# Design review: a minibinder for a bacterial YdhG-like domain-containing protein

Target sequence: MKDAQQEQNPSRKIDERIAELGDWRGDMLSRIRVLIRETAPDIVEEWKWRGVPTWYRDGMICTGETYKDKVKMTFAKGASLPDPTGLFNSSLDGNVRRAIDFREGDAIDEEALSALIRAAVARNAS

Starting binder sequence: NEKENLKEFLKMYGPEEAKIIREILSDMKKAKSQKEKEKVLEKLGKYVKKNPDLADFYEDVKEKGFEKALA

In silico complex, binder last:
Amino acid sequence: MKDAQQEQNPSRKIDERIAELGDWRGDMLSRIRVLIRETAPDIVEEWKWRGVPTWYRDGMICTGETYKDKVKMTFAKGASLPDPTGLFNSSLDGNVRRAIDFREGDAIDEEALSALIRAAVARNAS
Amino acid sequence: NEKENLKEFLKMYGPEEAKIIREILSDMKKAKSQKEKEKVLEKLGKYVKKNPDLADFYEDVKEKGFEKALA
């Protein structure tokens, strides 16, 4: 029904989370989301049952979790992706996952991040 | 339903990690007192030492509490 479909609309849930944050974390998450959707226009947005923005194409690509002092972008297969500029700075001991912690005042290297997203999409497609 | 949503969420993880997450979520549902909740967090912390891919789940539970993690 309408209410169930509206309740299961992940893109709307992500909109609401960005608005709820109302600070630099919301701005950061919003910019990351724009980069993801520009880089992979057919990417599917999801809202995990625990309330985490998640992006899928042929499997999980990445998540965008917010914390008190950071926004964390986790790549499901990050350990297998080329990262020549060293964007990954978290979850470095993980077997398959890697993450980027963005803190207040951090700039996003948008060219490098788009390249990383493209690589993740290509990896799932293979 | 909740079981199908959990199954889809657990696809984010490998099978070993998924098994541990199911165990921890079950423990979280049973934990009523602060002491019981602290024991669940301690147990998860030990798993993270062996399974670094669980670190993000652990951080999420610590910061956002059991209520958010169960939702």

All structures and binding outcomes here are computed predictions, with no experiment behind them.

## F9D+E63I

In the starting design, the first lead, binder F9 in helix 1 rests against target W49 and R50. Binder E63 in helix 4 lies against target Y67 and K68 and hydrogen-bonds to the latter's backbone.

F9D+E63I is predicted to weaken binding. The variant has no reliable placement on the target. Losing aromatic packing or the hydrogen bond could be responsible, but the effects cannot be separated.

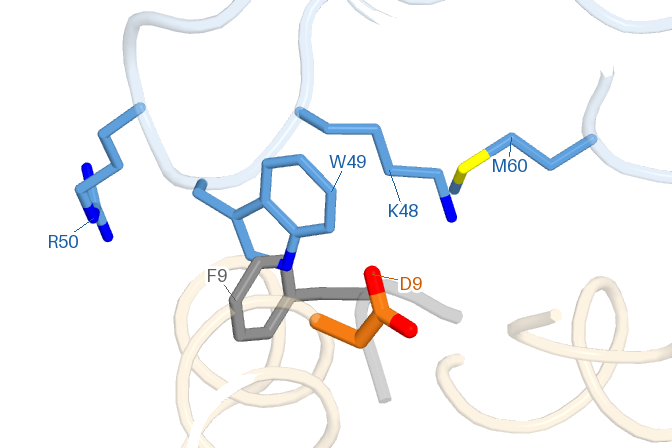
F9D near target K48, W49 and R50, with the old side chain gray, the new one orange and target residues blue. Throughout, dashed lines are the polar contacts of just the one model drawn; the discussion ignores those that don't recur across predictions.

## G45A

Binder G45, in helix 3, makes no consistent contact with the target.

The thing to know about G45A is that it leaves the predicted interaction about the same. Its binding geometry is uncertain, so the added methyl group is hard to interpret, and it is not kept.

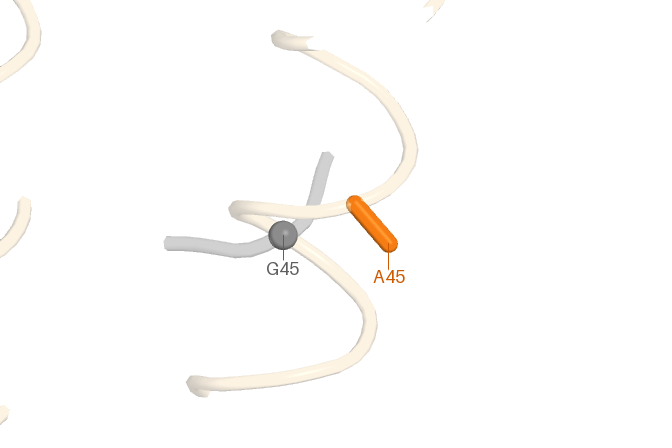
G45A, with no target residue near enough to draw.

## M12Q+D56L

Binder M12 in helix 1 touches target M60. Binder D56 in helix 4 forms salt bridges with target K72 and R97 and a hydrogen bond with T74.

Predicted affinity after M12Q+D56L stands below that of the current lead. No dependable complex emerges. Leucine cannot supply aspartate's polar contacts and glutamine is less hydrophobic than methionine, so either may contribute.

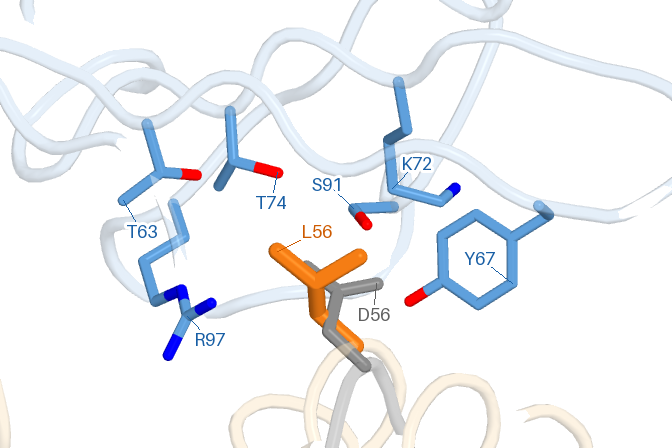
D56L overlaid on the earlier pose, near target K72, T74 and R97.

## M12F+E59Y

Binder M12 meets target M60, while binder E59 in helix 4 lies against target Y67 and pairs with K70.

M12F+E59Y is expected to weaken the complex. Where the new rings sit is unresolved. They may fit poorly, and tyrosine also gives up the charge needed for the salt bridge.

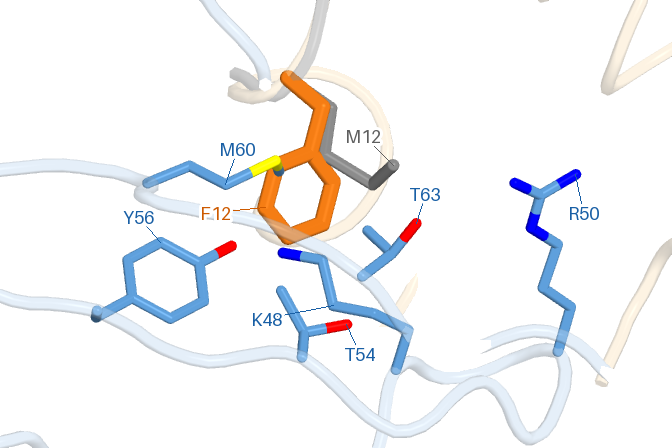
M12F overlaid on the earlier pose, near target K48, Y56 and M60.

## F9A+Y13F

Binder F9 contacts target W49 and R50, and binder Y13, in the loop after helix 1, leans on target R97.

Consider F9A+Y13F: it hurts modelled binding. The new contacts cannot be assigned. Removing the ring at position 9 is chemically the larger change, but the lost tyrosine hydroxyl may matter too.

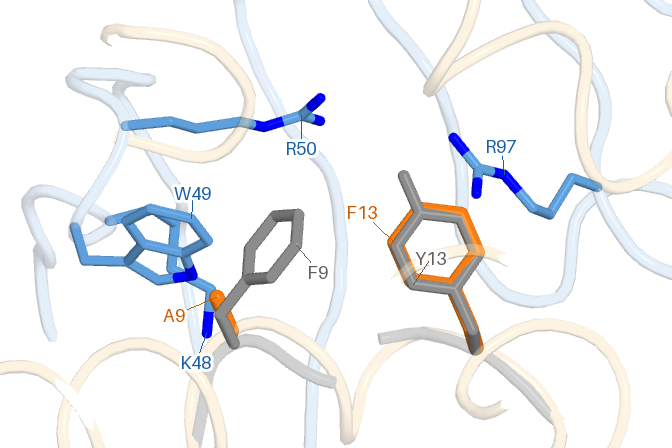
F9A+Y13F overlaid on the earlier pose, near target W49, R50 and R97.

## E63K

This replacement reverses the charge of binder E63, which touches target Y67 and hydrogen-bonds to the backbone of target K68.

The computed result for E63K is weaker binding, with no settled arrangement. Lysine cannot accept a hydrogen bond as glutamate does, and it may repel target K68.

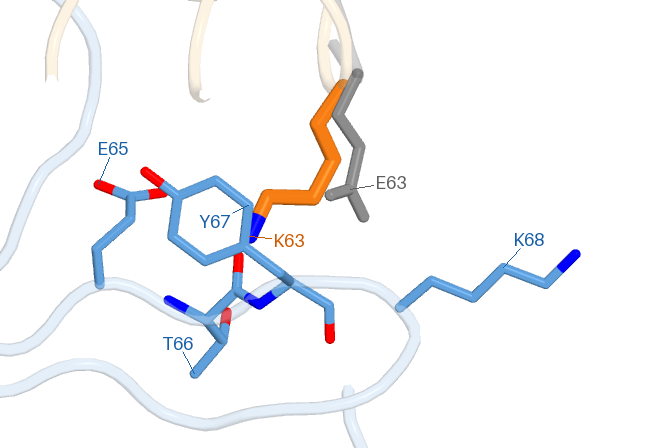
E63K overlaid on the earlier pose, near target Y67 and K68.

## D53L+L70Y

Binder D53 in helix 4 sits against target G94 and hydrogen-bonds to the N95 backbone. Binder L70, in the terminal loop, grazes target W49.

D53L+L70Y weakens predicted binding. The variant's placement is doubtful. Loss of the backbone hydrogen bond is a plausible cause, although the bulkier tyrosine cannot be excluded.

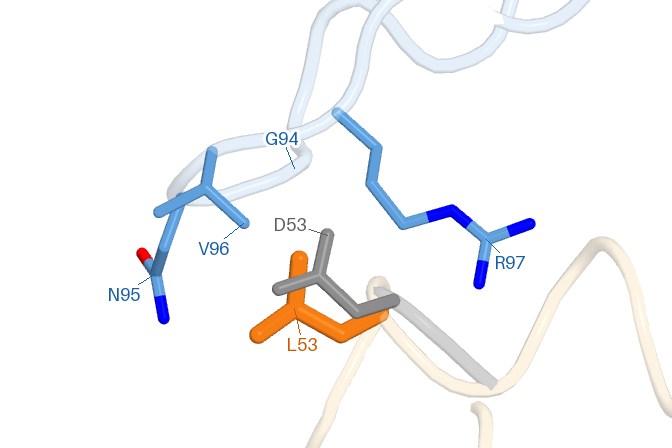
D53L overlaid on the earlier pose, near target G94, N95 and R97.

## A71E

The binder's last residue, A71, only brushes target W49 and R50.

The point about A71E is that it leaves the modelled interaction roughly unchanged. The glutamate skims target W49 and forms no salt bridge with R50, which may explain why it adds nothing. It is not carried forward.

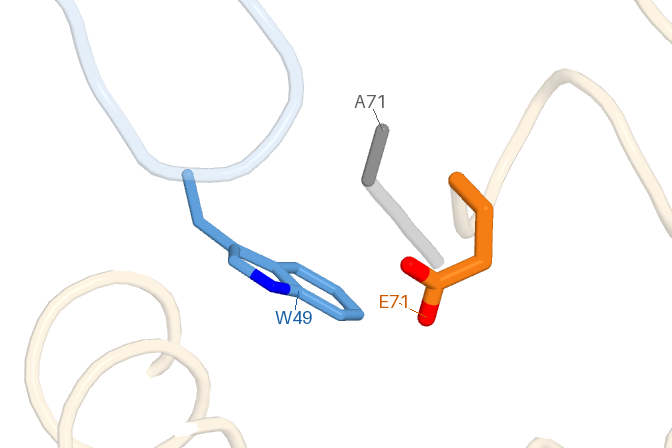
A71E beside target W49.

## D56W

Tryptophan replaces binder D56, the partner of target K72, T74 and R97.

Expected affinity after D56W falls below that of the current lead, and no trustworthy pose is found. Together with M12Q+D56L, this suggests that the basic, polar patch suits a small acid better than a hydrophobic group.

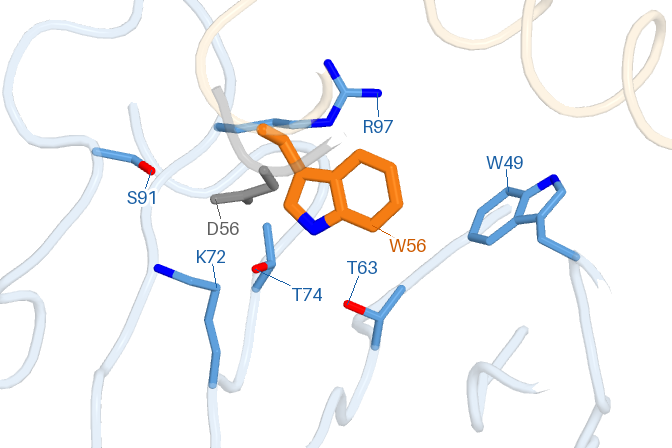
D56W near target K72, T74, S91 and R97.

## E8D+F9P

In helix 1, binder E8 lightly contacts target K48 and Y56, and binder F9 rests on target W49 and R50.

Note that E8D+F9P is expected to weaken the complex. The resulting interface is undefined. Proline removes the aromatic ring and may distort the helix. Every variant lacking F9 fares worse, though each carries another replacement.

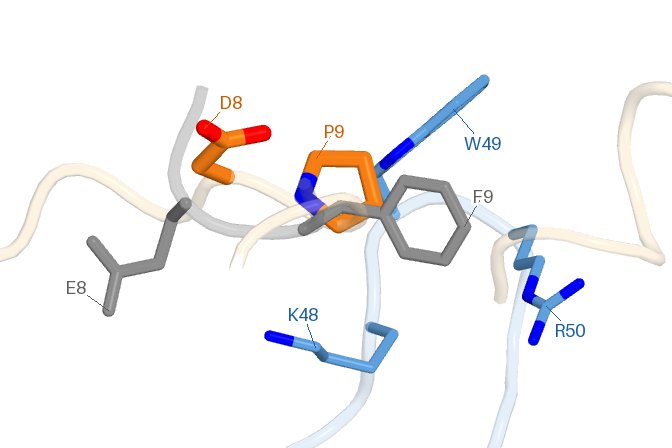
E8D+F9P overlaid on the earlier pose, near target K48, W49 and R50.

## L6A+P52K

Binder L6 in helix 1 touches target W49, and binder P52 in helix 4 touches target D93.

Turning to L6A+P52K, the prediction is that it hurts binding. The geometry is too uncertain to show whether lysine reaches target D93. Reduced packing around the tryptophan or a change in helix 4's shape could account for the loss.

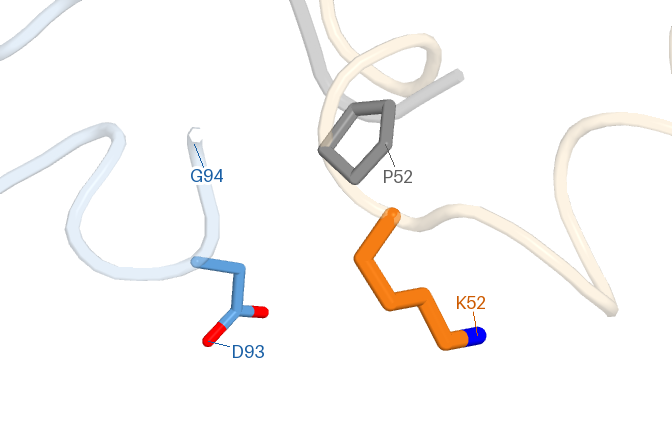
P52K near target D93 and G94.

## Y13Q

Glutamine replaces binder Y13, the loop residue lying against target R97.

For Y13Q, binding is computed to be weaker. No clear pose results, but glutamine probably offers the arginine a poorer packing surface than a flat ring does. The starting design remains the current lead.

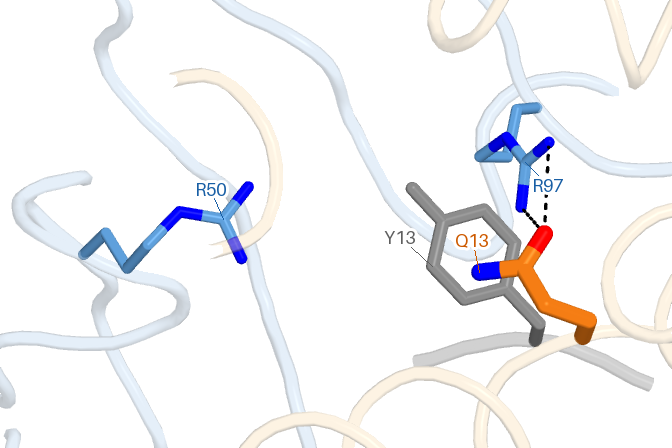
Y13Q near target R50 and R97.

## K64R

Binder K64 in helix 4 forms a salt bridge with target E65, hydrogen-bonds to the target's T66 backbone and sits near the like charge of target R17.

K64R improves predicted binding and becomes the current lead. The arginine lies against target R50 and Y67 and hydrogen-bonds to the R50 backbone. Its longer reach and broad, flat end may outweigh the repulsion from R50. Elsewhere, binder D60 gains a hydrogen bond to target Y67 and is no longer close to the negative target E65, while binder F9 loses contact with target R50.

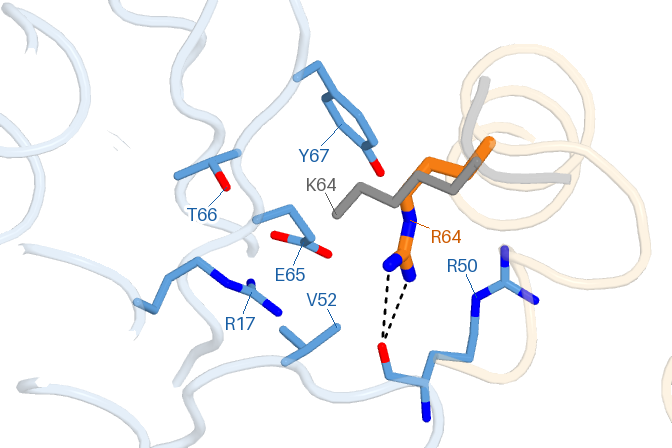
K64R near target R17, R50, E65, T66 and Y67.

## N5D+D60R

In the current lead, binder N5 in helix 1 touches target K48. Binder D60 in helix 4 pairs with target R50 and hydrogen-bonds to Y67.

What matters about N5D+D60R is that it strengthens the predicted interaction, so both replacements join the current lead. Binder D5 forms a salt bridge with target K48 and a backbone hydrogen bond with W49. Binder R60 bonds to the target's W49 backbone and pairs with target E65.

The pose shifts: binder M12 gains contact with target W49 and R97, binder R64 bonds to the W49 backbone but leaves target Y67, and binder D56 loses its salt bridge to target K72. Each new charge finds an opposite partner, so either could drive the gain.

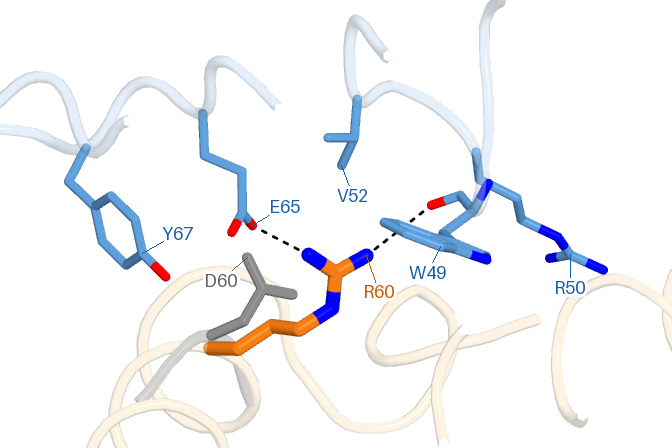
D60R near target W49, R50, E65 and Y67.

## D5Q+A71D

Binder D5 engages target K48 and W49, while binder A71 just reaches target R50.

Modelled affinity after D5Q+A71D stands below that of the current lead, which is retained. Binder Q5 rests on target W49 without the K48 salt bridge, and binder D71 pairs with target R50. Binder M12 loses its packing on target W49, binder D53 loses a salt bridge to target R97, and binder R64 switches its backbone partner from target W49 to T66. The new terminal pairing apparently does not repay these losses.

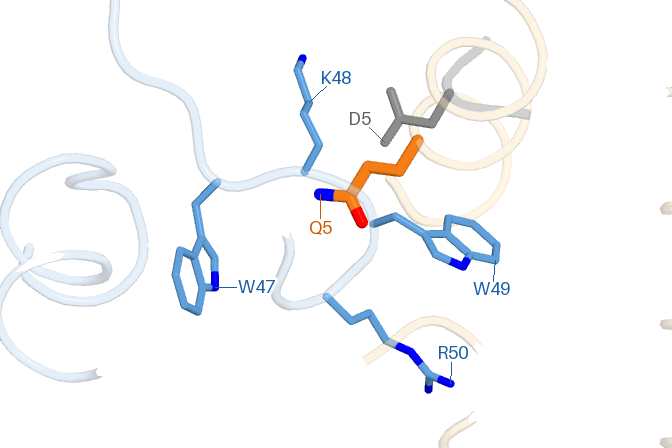
D5Q near target K48, W49 and R50.

## E59L+A71L

Binder E59 forms a salt bridge with target K70, and binder A71 has only marginal contact with target R50.

E59L+A71L is expected to strengthen the complex greatly, and both replacements are kept. Binder L59 settles against target Y67 and binder L71 against target W49. Binder L70 gains packing on target R50, while binder R64 loses its bond to the W49 backbone. Covering aromatic surfaces with leucine is probably worth more than the lost polar contacts, though neither replacement is tested alone.

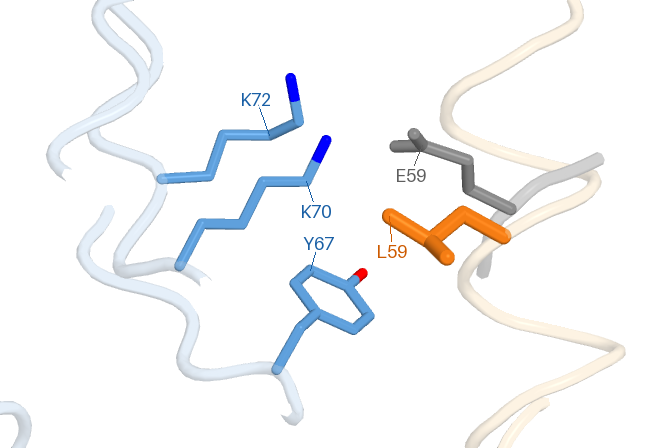
E59L near target Y67, K70 and K72.

## N5D+E59L+D60R+K64R+A71L

The best design carries these five replacements. It has a confidently modelled interface and is predicted to bind far better than the starting design.

Final binder sequence: NEKEDLKEFLKMYGPEEAKIIREILSDMKKAKSQKEKEKVLEKLGKYVKKNPDLADFYLRVKERGFEKALL

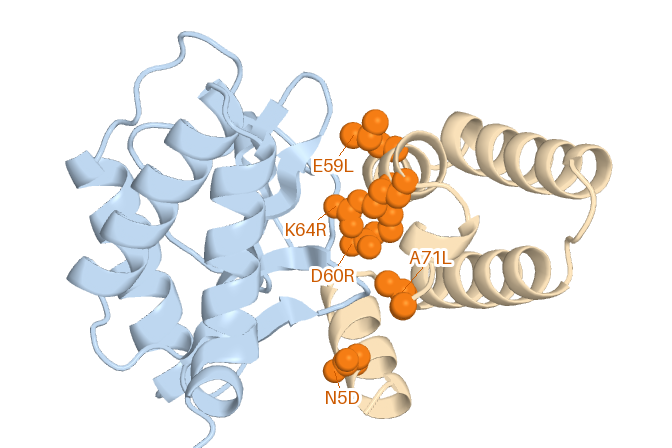
The final complex, with the target pale blue, the binder pale orange and side chains that differ from the start as orange spheres.

## What this target wants from a binder

The predictions favor hydrophobic cover for target W49, supplied by binder F9, M12 and L71, and for target Y67, supplied by binder L59. Leucine appears to suit positions 59 and 71, whereas variants containing tyrosine at 59 or an acid at 71 bring no gain. Binder position 13 favors tyrosine against target R97.

Around this packing, the predictions favor well-placed charges. In the final model, binder D5 and E8 pair with target K48, binder D53 and D56 with target R97, and binder E67 with target R50, while binder E63 holds the backbone of target K68. Arginine suits binder positions 60 and 64. Their partners vary between models, but in the final one R60 bonds to the target's W49 backbone and R64 engages target E65 and Y67.

Single replacements argue against tryptophan at binder position 56, lysine at 63 and glutamine at 13. Paired replacements suggest, less firmly, that the acids at 5 and 53 and the packing side chains at 6, 9 and 12 should also be preserved.